# Reshaping a minibinder against a Flavobacteriaceae GDSL-type esterase/lipase family protein

Target sequence: MKIYNSLFAFFLLISNLVIAQTNPNEDWANLKKYEAENKTVKPMKNATVLMGDSISEFWKATSPDFFKKYPLLDRGISGQTTSQILLRFDQDVIQLKPSTVVILAGINDIAENTGPITLEEIFANIKKMVEKANENKIKVVLCSVLPANNFYWNPKILPADKVIMLNKMLKATL

Starting binder, 63 residues: MKVSEVAKKKGLTPVPDDEFVSEFDIGDYKIALNSYEDEDGNQYVLLSVDDDAELLLPVSELQ

Predicted starting complex, target first:
């Protein structure tokens, strides 16, 4: 009987400690991923930055010779929402002084990877990225959010109509 | 290999919302992102450079 009480209290302390350690001090937008590489990037005239989530990472991993042949910089981070991408936009796009940024983001927001978010909030985040790029004389290529029927990692979300509506909002305004 | 050859070989048809096709230029090259599906309804993204298929990714692998 005393042994069970000691194990129960110990288990609760471990759970609370883990939660505290993972929440307050985490680099939520993963600013560390490209920080060192950004310092070593050689100046390239007419460089293009690929900004967003997983597609550019897959492209670079599959076709590294294409990235050597063209002045492309991959700054995608798999799974990121527009809230995370916006937080690192200055470091991973603006500081590199590219001529063009390609933005492909929003599907992970709809999947709720960082919690619930409205289409209006997703749109506002993307609009802020476009405004930051324009203010720094960077040409913006804004890609449509690609169609999805389901998310295997969050199957309760029904994405198809949300993707369509977000793309209509982006096309109408940006 | 050309986009049409890859699509034919893998039994892929375009997703019917081609208004949402993403295209951009790198120098004189045209980059395109397009959505396809197979006969089972699995969705794919195809990235091309001047109609040459560069990357074919199942949407299930995107995140």

The site on this GDSL-type protein was largely hydrophobic. Target helices supplied Ile55, Phe58, Trp59 and Phe66, with Lys69 and Tyr70 nearby, strands supplied Leu72, Val102 and Val141, and a loop ran onward from Cys143. The binder met this surface mainly through its four strands. All structures and binding outcomes here were computed rather than measured. Each mutant was built on, and compared with, the best design so far, called the template.

1. With Asp17Lys, Phe24Leu and Leu47Ser, the binder's predicted affinity fell. Binder Phe24 had rested against target Val102 and Val141, and binder Leu47 against target Trp59, while Asp17 had no stable partner. The mutant could not be placed reliably, so lost hydrophobic bulk is only a plausible cause.

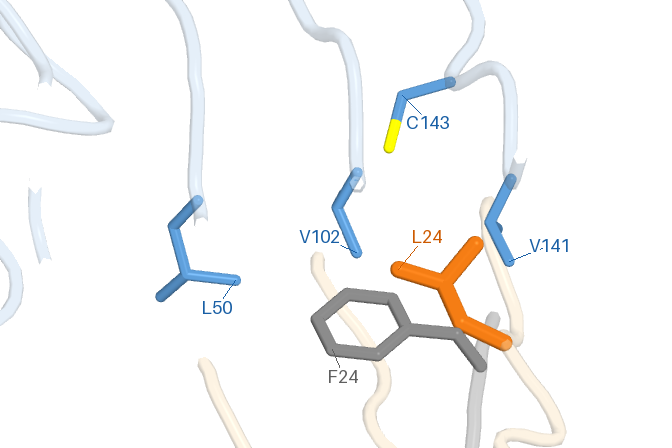
Phe24Leu near target Val102, Val141 and Cys143, with the old side chain gray, the new one orange and target residues blue. In every panel, a dashed line is a polar contact in that particular model; only those that persist from model to model count as bonds in the text.

2. The Ser35Lys, Leu57Gly and Gln63Thr mutant was dropped, as it was predicted to bind worse. The original residues had touched target Pro147, Phe58 and Trp153, respectively. Glycine removes a side chain and tends to destabilize strands, but without a trustworthy model of the complex, no single replacement could be blamed.

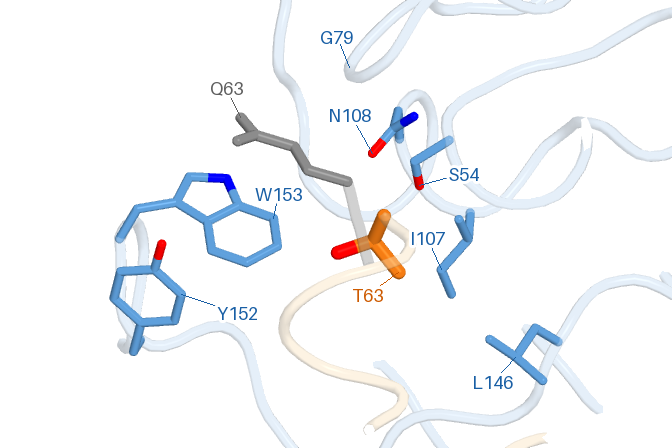
Gln63Thr near target Gly79, Tyr152 and Trp153.

3. The Tyr29Asp mutant performed better than the template in the prediction and replaced it. The tyrosine had simply leaned on target Tyr70. Aspartate touched target Phe66 and Tyr70, hydrogen-bonded to Tyr70 and formed a salt bridge with target Lys69. The backbones of binder Ile26 and Asp28 also gained hydrogen bonds to Tyr70. A short, negative side chain apparently suited this positively charged edge and let the neighboring backbone settle.

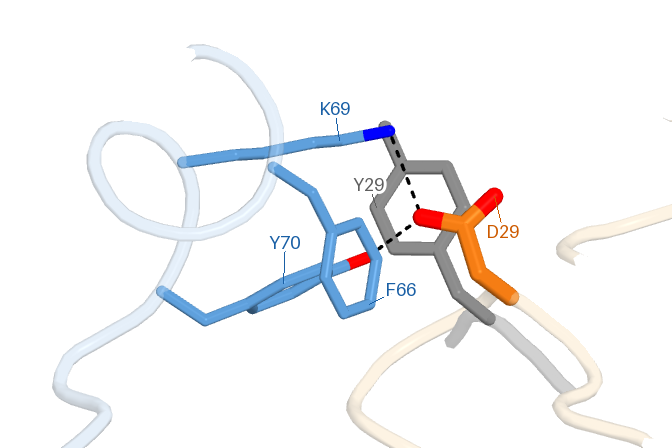
Tyr29Asp with target Phe66, Lys69 and Tyr70.

4. The effect of Glu39Lys, Gln43Leu and Glu54Ala on predicted binding was negligible, and the template stayed. Binder position 39 had no lasting contact in either form. Leucine at 43 still touched target Ala148 and Asn149 but lost the hydrogen bond to the Asn149 backbone, while alanine at 54 lost the bond to target Ser63. Such bonds may add little when water can substitute for them.

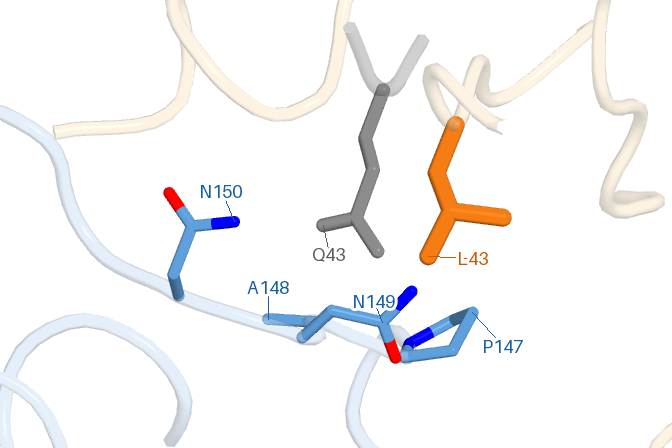
Gln43Leu beside target Pro147, Ala148 and Asn149.

5. When the binder received Asp29Tyr, Glu54Gln and Leu57Phe, its computed affinity fell. Gln54 preserved the glutamate's hydrogen bonds, whereas Phe57 kept target Ile55 but lost Ser54 and Phe58. Restoring tyrosine removed the salt bridge to target Lys69 and hydrogen bonds to Tyr70, which probably contributed, given the third mutant.

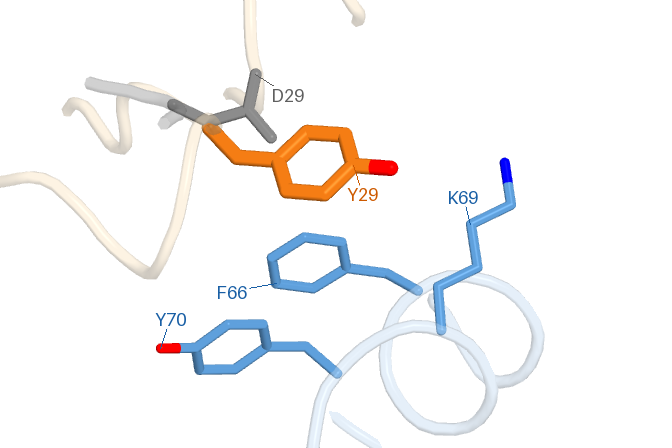
Asp29Tyr with target Phe66, Lys69 and Tyr70.

6. The Glu54Ala mutant brought no predicted gain or loss and was not adopted. The hydrogen bond to target Ser63 disappeared, but the one to target Thr62 survived because it came from the binder's backbone. Tested alone, the glutamate side chain appeared dispensable.

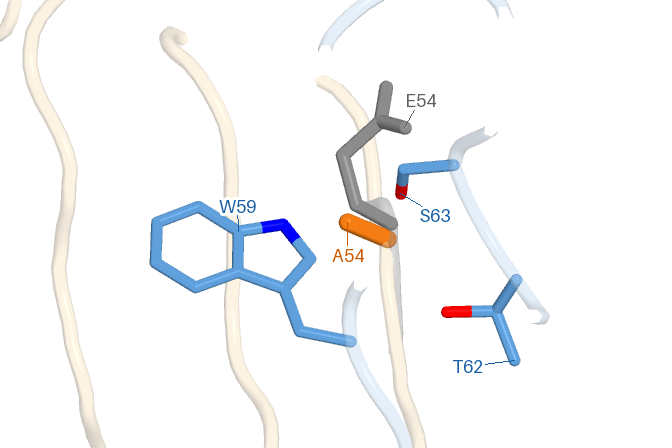
Glu54Ala near target Trp59, Thr62 and Ser63.

7. The Ser4Glu mutant performed on par with the template in the model and was set aside. This position lay in the binder's helix, where neither side chain engaged the target.

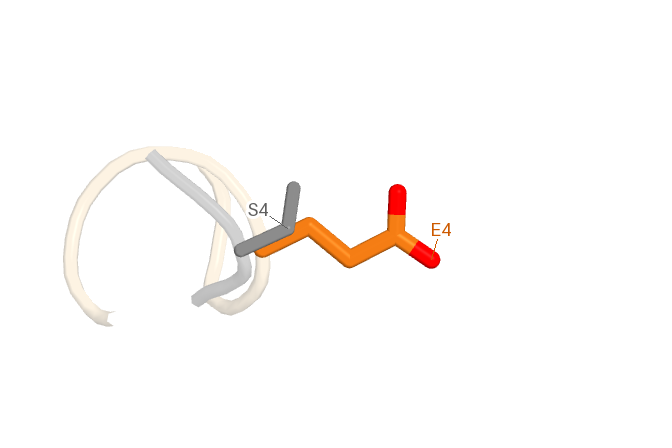
Ser4Glu, with no target residue near enough to draw.

8. The effect of Asp18Lys, Phe20Leu and Glu54Ala was improved predicted binding, and all three entered the template. Binder Phe20 had lain against target Pro147, Val163 and Ile164. Leucine gave up those contacts, but Lys18 reached Pro147 and Ile164, which aspartate had not, perhaps using the long hydrocarbon stem of its side chain. Since Glu54Ala alone had been neutral, the gain probably involved the other two replacements, which were not separated.

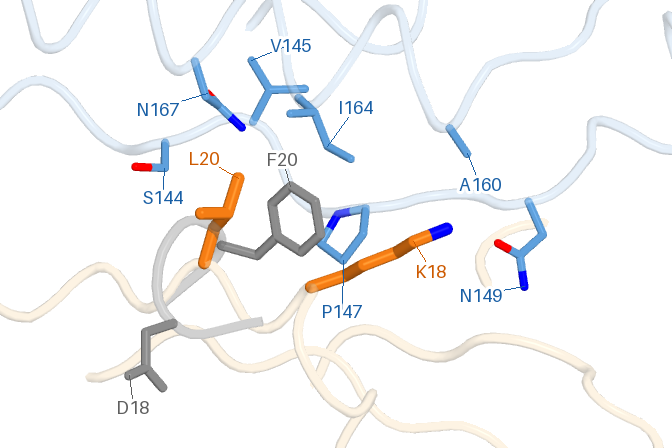
Phe20Leu and Asp18Lys near target Ser144, Pro147 and Ile164.

9. With Ile26Leu, Asp29Tyr and Gln43Glu, predicted affinity fell steeply. Binder Ile26 had nestled among target Phe66, Tyr70 and Leu72, Asp29 had paired with target Lys69, and Gln43 had bonded to target Asn149. No dependable binding arrangement emerged. Disturbing two neighbors of Tyr70 at once may have been especially costly.

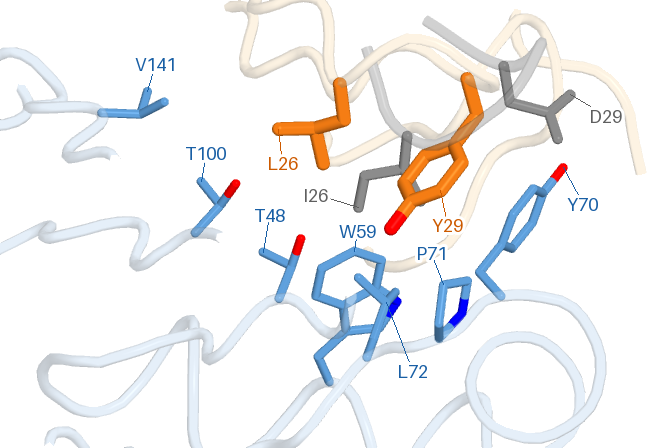
Asp29Tyr and Ile26Leu near target Trp59, Tyr70 and Leu72.

10. The Leu47Ile mutant was dropped, with far weaker predicted binding. Both isomers touched target Trp59, but the binder shifted, and its Ile26 lost contact with target Phe66 and its backbone bond to Tyr70. New contacts elsewhere did not compensate. Isoleucine branches closer to the backbone than leucine, which may have changed how the sheet sat over the tryptophan.

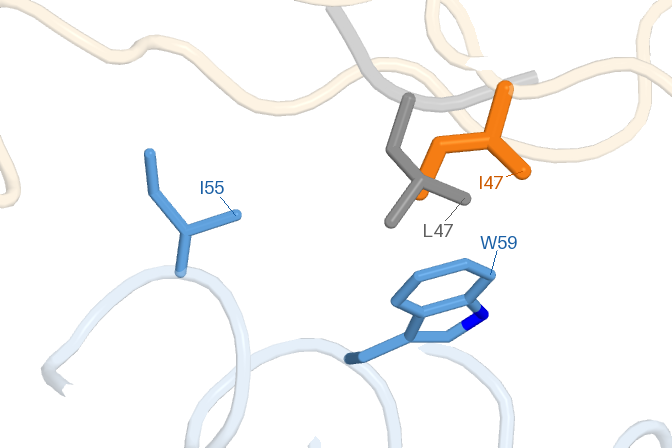
Leu47Ile with target Ile55 and Trp59.

11. The Gln43Leu, Pro58Lys and Leu62Gly mutant was predicted to outperform the template and succeeded it. Leu43 lay against target Pro147 and Ala148, giving up Asn149. Position 58 remained without a stable partner, and Gly62 surrendered leucine's contacts with target Ser54, Ile55, Gly79 and Ile107. The binder moved, bringing its Val45 onto target Pro147 and its Ser60 into a hydrogen bond with the target's Asn149 backbone. A better fit along this loop may explain the gain, though no replacement can be credited alone.

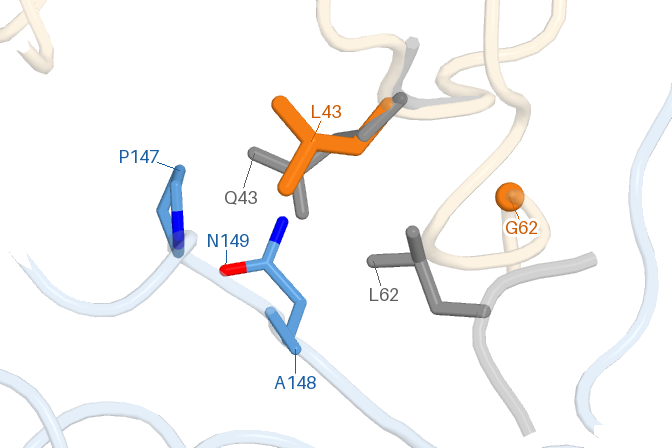
Gln43Leu and Leu62Gly, with the old binder overlaid on the new pose and target Pro147, Ala148 and Asn149 drawn.

12. The effect of Asp29Tyr, Ala53Pro and Leu57Ile was reduced binding in the model. Position 53 made no stable contact before or after, and Ile57 still met target Ile55. Tyr29 touched target Phe66 and Tyr70 but lacked the salt bridge and hydrogen bond, again suggesting that aspartate's polar interactions mattered.

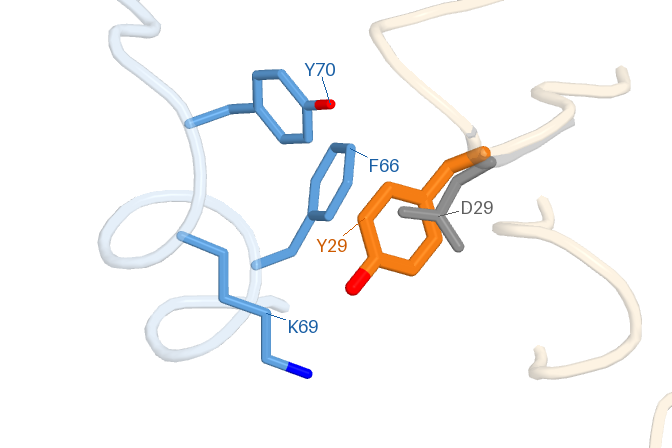
Asp29Tyr beside target Phe66, Lys69 and Tyr70.

13. After Glu5Ala, Val49Thr and Val59Ala, computed affinity dropped sharply. Binder position 5 was off the interface, and Val59 had only grazed the target. Val49 had rested on target Phe66, whereas threonine hydrogen-bonded to target Tyr70 with the binder docked differently. A hydroxyl in a hydrophobic contact is a likely culprit, although it was not tested alone.

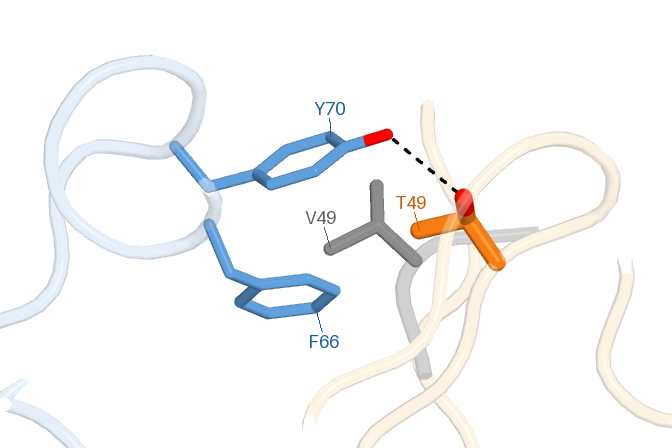
Val49Thr near target Phe66 and Tyr70, with the old binder overlaid on the new pose.

14. The Ile26Leu mutant was discarded, being predicted to bind far worse. Leucine retained target Phe66, Tyr70 and Leu72 as partners, so the local contacts did not explain the loss. The binder shifted, however, and its Val21 lost hold of target Ser144, Leu146 and Pro147. A change of shape in one spot may thus have been felt across the interface.

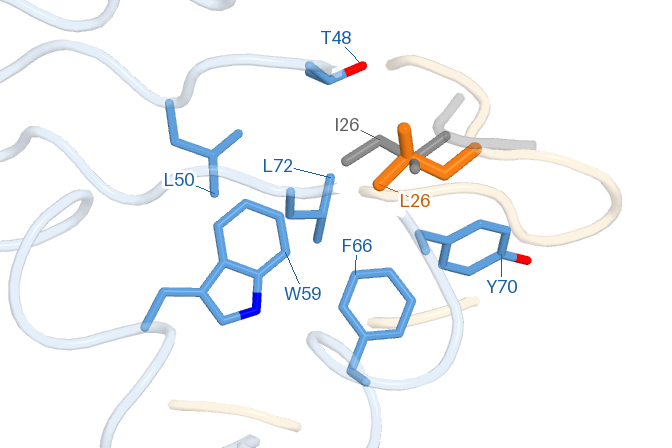
Ile26Leu among target Phe66, Tyr70 and Leu72.

15. The effect of Lys2Pro, Asp28Glu and Leu47Thr was a large loss of predicted binding, and the complex could not be modelled with confidence. Binder Lys2 had no lasting partner, and Asp28 had bonded to target Tyr70 through its backbone. Threonine at 47 branches like isoleucine and is also polar, so a poor match to target Trp59 is a reasonable inference.

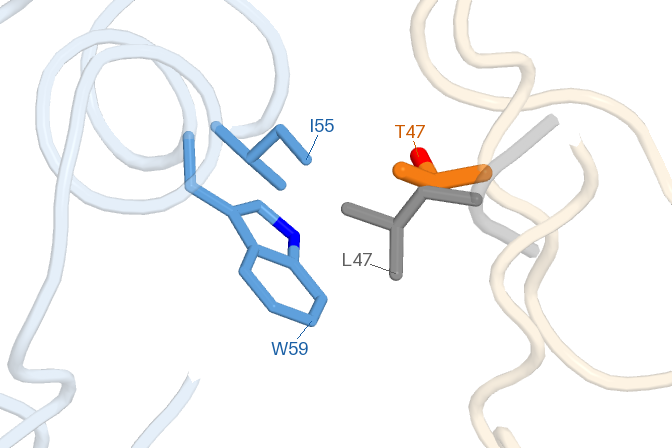
Leu47Thr with target Ile55 and Trp59.

16. The Leu47Ala, Leu57Val and Gln63Ile mutant performed far worse than the template in the prediction. Ala47 still touched target Trp59, Val57 exchanged target Ile55 for Phe58, and Ile63 gained contacts with target Ser54, Ile55, Ile107 and Asn108. Meanwhile the binder shifted, its Val21 left target Leu146 and Pro147, and its Asp28 lost the bond to target Tyr70. Shrinking both leucines may have cost more than the new terminal contacts supplied.

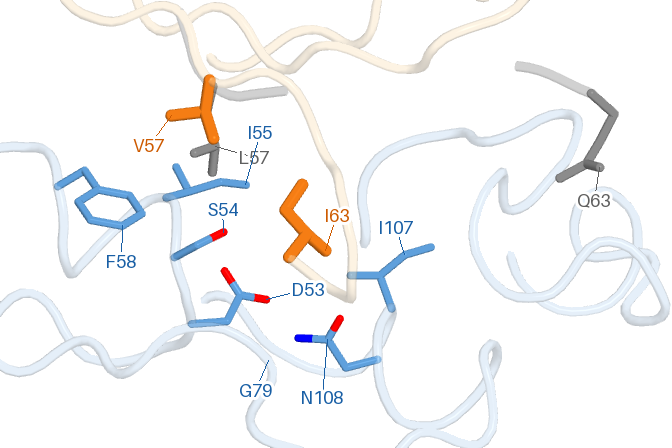
Gln63Ile and Leu57Val near target Ser54, Ile55, Phe58 and Ile107, with the old binder overlaid on the new pose.

The best design was the eleventh mutant, carrying Asp18Lys, Phe20Leu, Tyr29Asp, Gln43Leu, Glu54Ala, Pro58Lys and Leu62Gly. It was predicted to bind far better than the starting binder, through a confidently modelled interface.

Final sequence: MKVSEVAKKKGLTPVPDKELVSEFDIGDDKIALNSYEDEDGNLYVLLSVDDDAALLLKVSEGQ

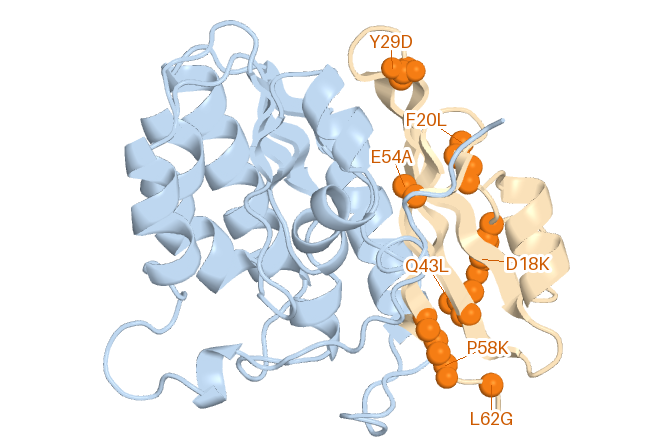
The final complex, with the target pale blue, the binder pale orange and side chains that differ from the start as orange spheres.

The predictions favored a hydrophobic sheet with polar anchors at its edges. In the core, binder Phe24, Ile31 and Leu47 covered target Trp59, while binder Ile26 and Val49 met target Phe66. Shape mattered as well as hydrophobicity: position 26 preferred isoleucine and position 47 leucine, each by a wide margin over its isomer. At one edge, binder Asp29 paired with target Lys69 and Tyr70, the only gain traced to a single replacement. At the other, binder Val21, Leu43 and Val45 offered nonpolar surface around target Pro147, flanked by hydrogen bonds from binder Ser22 and Ser60. Alanine sufficed at binder position 54, where the backbone made the bond.

The predictions disfavored tyrosine at binder position 29, leucine at 26 and isoleucine at 47. Less certainly, because they came with other replacements, they also disfavored small or polar residues at 47, threonine at 49, and departures from Phe24 or Leu57.